A glutamate in a loop, met by several heavy-chain side chains at once, is the most distinctive residue of this site on a PqqD family protein from the Terrabacteria group. The binder is an antibody Fv.

Target sequence: MKIKEGFVLREIAGKAVVIAVGEASKTFHGMINLNSAGKDIWQGVADGLNEDEIAKRLTEIYEVDLETAKEDTHRLVQKMYEAGVVEG

Starting design: VH: EVQLVESGGGVVQPGGSLRLSCVASGFTVSDYTMNWVRQAPGKGLEWVAFVRDDGGEKYYAESVRGRFTISRDDSKNTVFLQMDSLRPEDTAIYYCAKVMKRYGYPQIPHEMLHWGQGTLVTVSS VL: QSALTQPASVSGSPGQSITISCTGTSSDVGDLNDVSWYRQHPGEAPKAIIFDEFLRVSGISNRFSGSKFGNTASLTISGLQAEDEADYYCAAEASNNSILFGGGTKVTVL

Residues are numbered sequentially along each chain, not by an antibody scheme. Every structure here is predicted, and every outcome is inferred from those predictions rather than measured. Each mutant is built on and compared with the incumbent, the best design so far.

## Mutant 1

Problem. What does glycine in place of light-chain Asn33, in CDR-L1, do?

Solution. It is predicted to be neutral. The asparagine only grazes target Asn35, so glycine, which makes no lasting contact, seems to give up little. The starting design remains the incumbent.

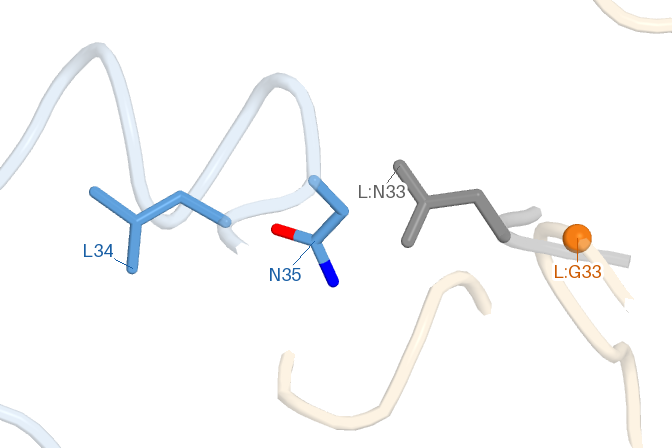
Glycine (orange) replaces light-chain Asn33 (gray) near target Leu34 and Asn35 (blue). Dashes in these pictures mark polar contacts in a single prediction; the text goes by what most predictions agree on, which may be fewer bonds.

## Mutant 2

Problem. What if phenylalanine in place of heavy-chain Tyr32, in CDR-H1, accompanies glycine in place of light-chain Asn33?

Solution. The modelled interface is about as good as before. Either ring merely brushes target Glu63, suggesting that the tyrosine hydroxyl adds little, and glycine again drops a faint contact with target Asn35. Neither replacement is kept.

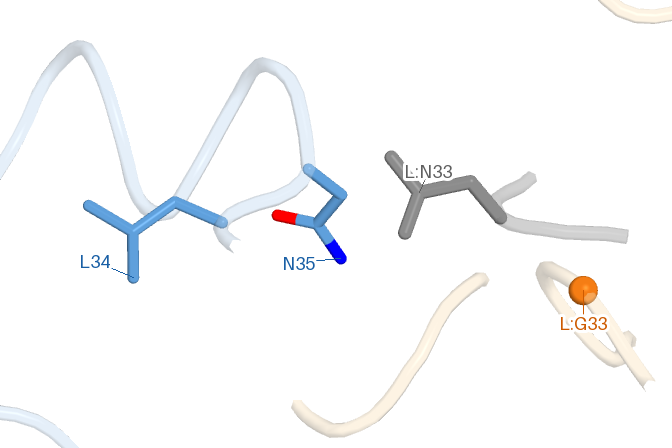
Glycine replaces light-chain Asn33 beside target Leu34 and Asn35.

## Mutant 3

Problem. How does CDR-L2 fare with serine in place of light-chain Asp52 and tryptophan in place of light-chain Phe54?

Solution. The pair is predicted to be neutral. Serine keeps a backbone hydrogen bond to target Asn35 but loses the aspartate's other bonds to target Asn35 and Ser36. Tryptophan hydrogen-bonds to Asn35 and spreads across target Ala37, Gly38, Ile41, Asp72 and Leu76, while light-chain Ser58 loses a bond to target Asp65. Gains and losses may cancel, and the incumbent stands.

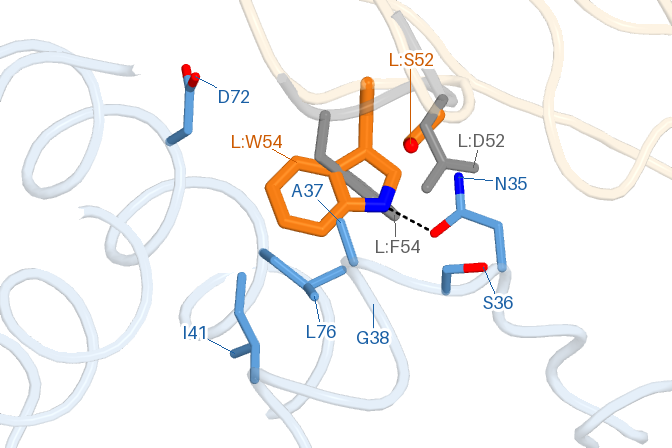
Serine and tryptophan replace light-chain Asp52 and Phe54 among target Asn35, Ser36, Ile41 and Leu76.

## Mutant 4

Problem. What follows from leucine in place of heavy-chain Tyr32?

Solution. The modelled interface improves, and this mutant becomes the incumbent. The contacts do not explain why. Leucine gives up the tyrosine's glancing contact with target Glu63, and light-chain Asp52 and Ser58 each lose a hydrogen bond, to target Asn35 and Asp65 respectively.

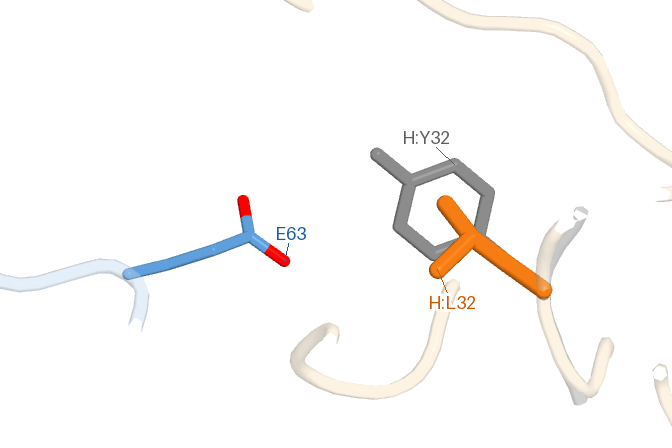
Leucine replaces heavy-chain Tyr32 near target Glu63.

## Mutant 5

Problem. What is the effect of arginine in place of heavy-chain Lys101, in CDR-H3?

Solution. The modelled interaction holds steady. Both residues lie against target Glu63 and hydrogen-bond to it through their backbone, which a swap between long, positive side chains can preserve. Lysine stays.

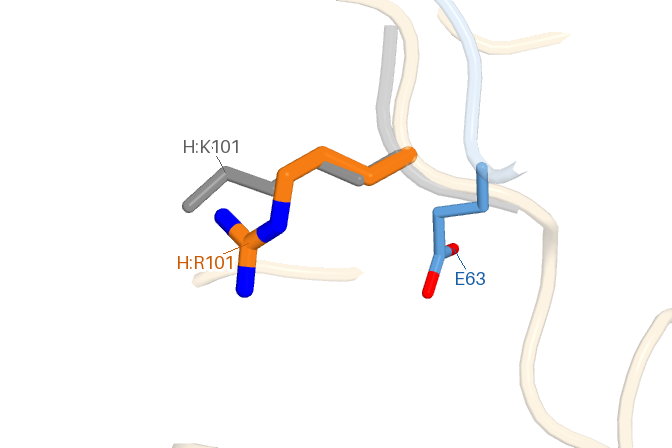
Arginine replaces heavy-chain Lys101 beside target Glu63.

## Mutant 6

Problem. Next along CDR-H3, what does leucine in place of heavy-chain Arg102 do?

Solution. It is predicted to be strongly deleterious and is discarded. Arginine hydrogen-bonds to target Ser36 and rests against target Tyr62. With leucine the antibody cannot be placed reliably, so there are no new contacts to read. A shorter, nonpolar side chain plausibly lacks the reach and polarity this spot needs.

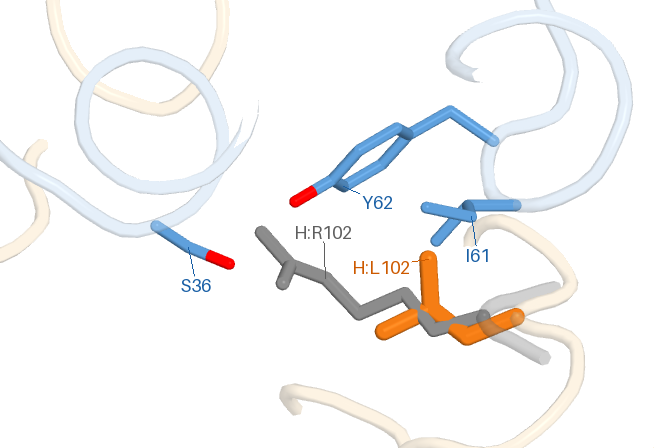
Leucine replaces heavy-chain Arg102 near target Ser36, Ile61 and Tyr62.

## Mutant 7

Problem. How does the design respond to aspartate in place of light-chain Asn33?

Solution. The prediction is neutral, so asparagine stays. A faint contact with target Lys15 becomes a salt bridge, and light-chain Ser58 regains its bond to target Asp65. An ion pair at the rim may only just repay the cost of shedding water.

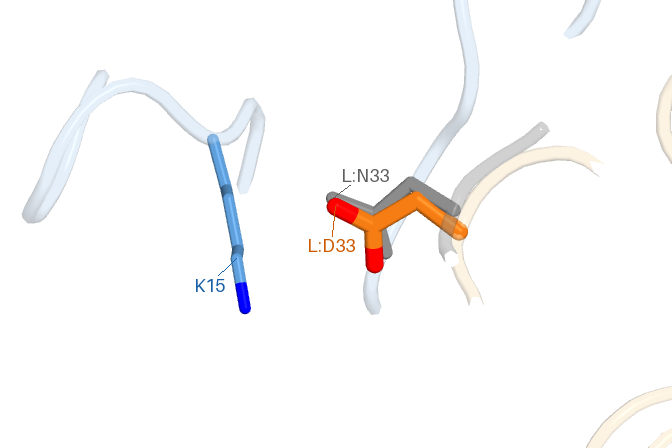
Aspartate replaces light-chain Asn33 beside target Lys15.

## Mutant 8

Problem. What happens with valine in place of heavy-chain Tyr103, in CDR-H3?

Solution. The modelled interaction gets stronger, and valine is carried forward. Both residues sit against target Ile61 and share a main-chain hydrogen bond with it, so the contacts leave the gain unexplained. Perhaps the beta-branched valine favors the extended backbone that such pairing uses.

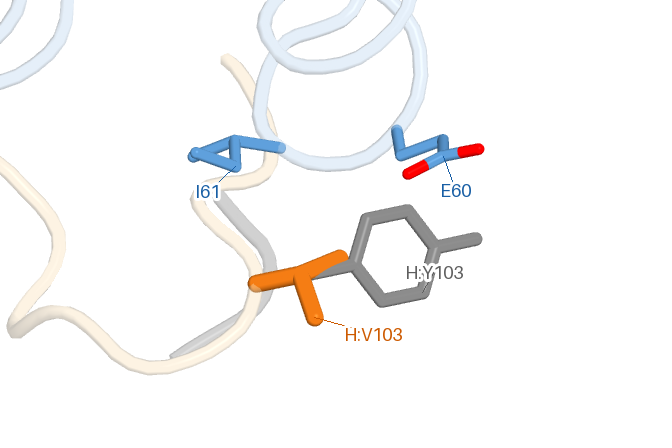
Valine replaces heavy-chain Tyr103 next to target Glu60 and Ile61.

## Mutant 9

Problem. What comes of arginine in place of heavy-chain Lys101 together with lysine in place of heavy-chain Tyr105, both in CDR-H3?

Solution. Together they are predicted to be beneficial, and both enter the incumbent. Lysine turns the tyrosine's hydrogen bond with target Asp40 into a salt bridge and lies along target Ile61 and Tyr62. Arginine keeps the existing contacts with target Glu63, and light-chain Arg56 settles against target Asp72. Since heavy-chain Arg101 alone is neutral in an earlier background, the new ion pair is the likelier cause, although the lysine is not tested alone.

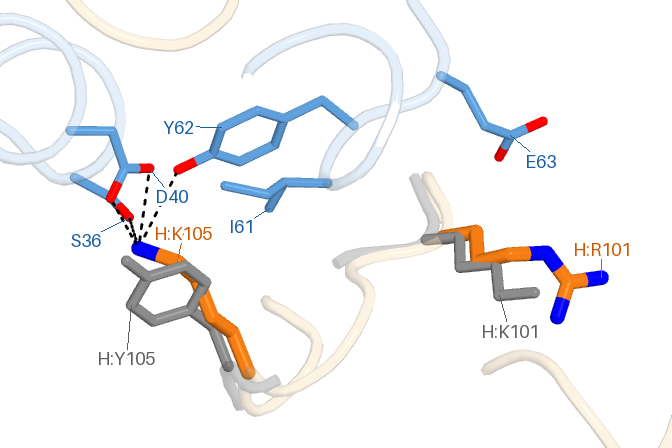
Arginine and lysine replace heavy-chain Lys101 and Tyr105 near target Asp40, Ile61, Tyr62 and Glu63.

## Mutant 10

Problem. At the two ends of CDR-H3, what do aspartate in place of heavy-chain Lys98 and arginine in place of heavy-chain Leu113 do?

Solution. The modelled interface deteriorates, and neither is kept. Aspartate loses the lysine's salt bridge to target Glu63, although the new arginine forms one where leucine only made contact, and heavy-chain Arg101 adds another. Light-chain Phe54 gains contact with target Asn35, but heavy-chain Met100 leaves target Tyr62 and light-chain Ser58 loses contacts with target Asp65. An acid near Glu63 may be unfavorable, or the loop may shift; the two replacements cannot be separated here.

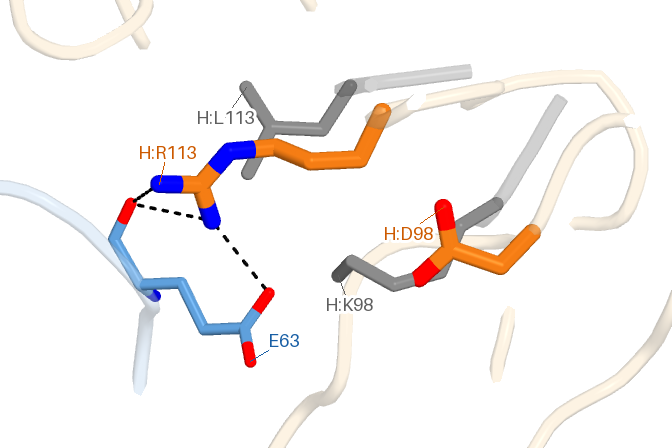
Aspartate and arginine replace heavy-chain Lys98 and Leu113 around target Glu63.

## Mutant 11

Problem. What results from aspartate in place of light-chain Glu53, in CDR-L2?

Solution. The modelled interface improves, giving a new incumbent. Glutamate only skims target Asn33, Asn35 and Arg75, whereas aspartate hydrogen-bonds to Asn35. Neighboring light-chain Phe54 also gains contact with target Ala37, Ile41 and Asp72. The charge is unchanged, so the shorter side chain probably fits better and lets the ring settle.

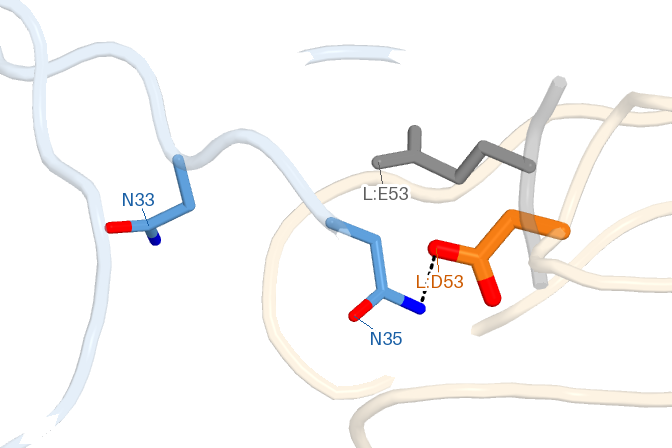
Aspartate replaces light-chain Glu53 near target Asn33 and Asn35.

## Mutant 12

Problem. Further along CDR-L2, how does phenylalanine in place of light-chain Ser58 fare?

Solution. The modelled interaction gets much weaker, so serine stays. Both residues touch target Asp65, but only serine hydrogen-bonds to its backbone. The ring has no hydroxyl to offer and may be too bulky for this polar loop.

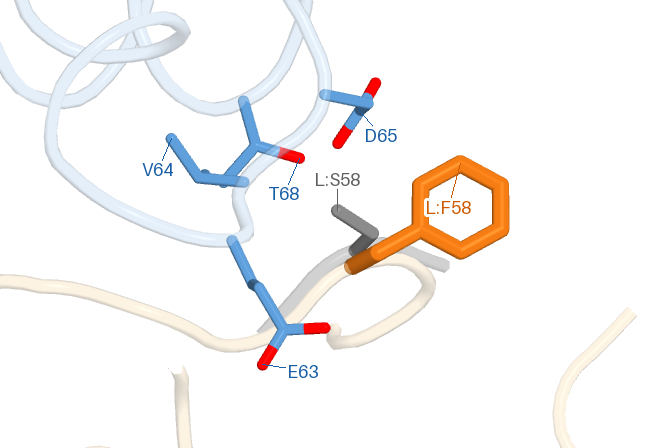
Phenylalanine replaces light-chain Ser58 beside target Val64, Asp65 and Thr68.

## Mutant 13

Problem. What do glycine in place of heavy-chain Val99 and glutamine in place of heavy-chain Glu111 do within CDR-H3?

Solution. The combination is predicted to be highly deleterious and is dropped. Direct contacts hardly change: heavy-chain position 99 still grazes target Glu63, and position 111 has no consistent partner on the target. Elsewhere, heavy-chain Met100 loses target Tyr62, and light-chain Asp52 loses its hold on target Ser36. A more flexible backbone or a missing charge could unsettle the loop, but neither replacement is isolated.

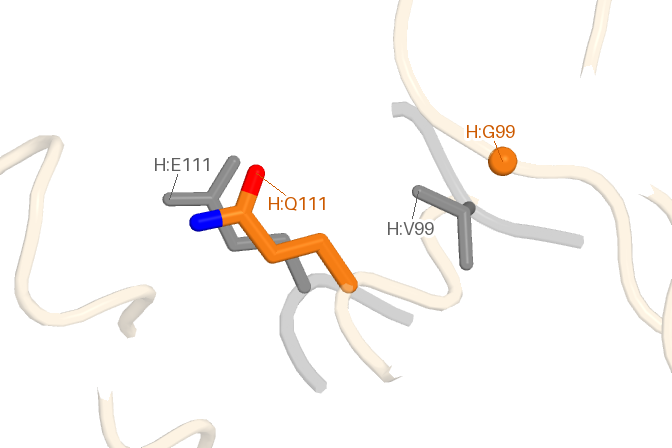
Glycine and glutamine replace heavy-chain Val99 and Glu111, with no target residue near enough to draw.

## Mutant 14

Problem. What does glutamate in place of heavy-chain Pro106, also in CDR-H3, do?

Solution. It is predicted to be neutral. Neither residue engages the target steadily, and the loop apparently tolerates losing the proline's rigidity. The incumbent is unchanged.

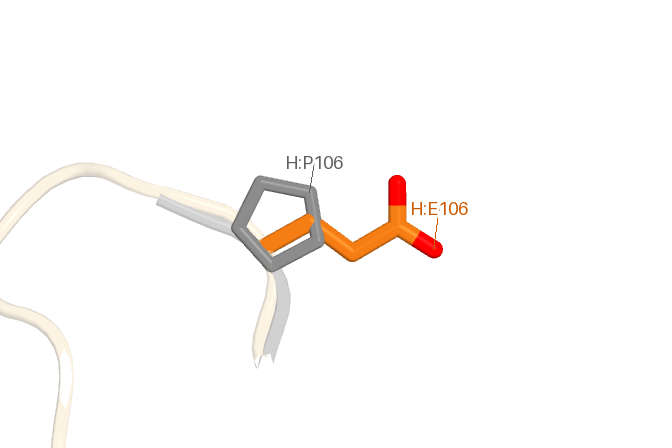
Glutamate replaces heavy-chain Pro106, with no target residue close enough to show.

## Mutant 15

Problem. What happens with phenylalanine in place of heavy-chain Lys105?

Solution. The modelled interface deteriorates sharply, and lysine is retained. Lysine pairs with target Asp40, hydrogen-bonds to target Ser36 and Tyr62, and leans on target Ile61, while the mutant yields no trustworthy arrangement of the complex. Tyrosine and lysine can both bond to Asp40 and phenylalanine cannot, which suggests that this position needs a polar tip.

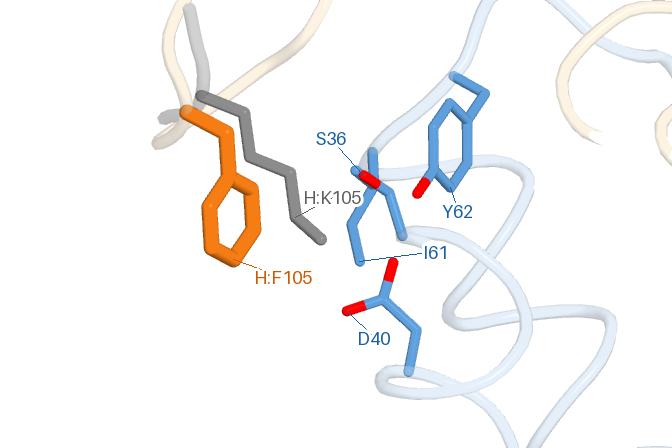
Phenylalanine replaces heavy-chain Lys105 near target Ser36, Asp40, Ile61 and Tyr62.

## The final design

The best design overall is mutant 11, whose modelled interface is confidently predicted and far better than the starting one. It carries heavy-chain Leu32, Arg101, Val103 and Lys105, and light-chain Asp53.

Final sequence: VH: EVQLVESGGGVVQPGGSLRLSCVASGFTVSDLTMNWVRQAPGKGLEWVAFVRDDGGEKYYAESVRGRFTISRDDSKNTVFLQMDSLRPEDTAIYYCAKVMRRVGKPQIPHEMLHWGQGTLVTVSS VL: QSALTQPASVSGSPGQSITISCTGTSSDVGDLNDVSWYRQHPGEAPKAIIFDDFLRVSGISNRFSGSKFGNTASLTISGLQAEDEADYYCAAEASNNSILFGGGTKVTVL

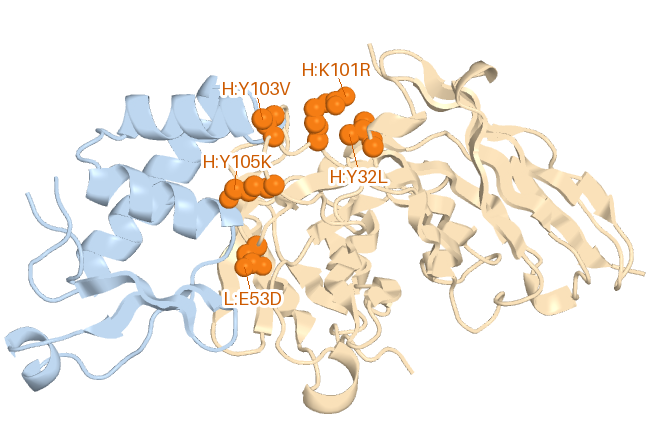
The final complex shows the target in pale blue and the binder in pale orange, with side chains that differ from the start as orange spheres.

## What this target wants

The predictions favor a positively charged CDR-H3 facing the target's acids. Heavy-chain Lys98 pairs with target Glu63, which heavy-chain Met100, Arg101 and Leu113 surround, and heavy-chain Lys105 pairs with target Asp40. In the same loop, position 101 accepts lysine or arginine, position 102 favors arginine over leucine against target Tyr62, and position 103 prefers valine to tyrosine beside target Ile61. At heavy-chain position 32, leucine is preferred for reasons the contacts do not reveal.

On the light chain, they favor short polar side chains in CDR-L2: aspartates at 52 and 53 around target Asn35 to Ala37, and serine at 58 against target Asp65. An aromatic ring at light-chain position 54 covers target Ile41 and Leu76, while light-chain Arg56, never varied, bridges to target Glu71 and Asp72.

The predictions discourage nonpolar replacements for the hydrogen-bonding side chains at heavy-chain 102 and 105 and light-chain 58. They also disfavor the paired changes tried near the base of CDR-H3, aspartate at 98 with arginine at 113 and glycine at 99 with glutamine at 111. An extra salt bridge alone, such as the one to target Lys15, need not bring any predicted gain.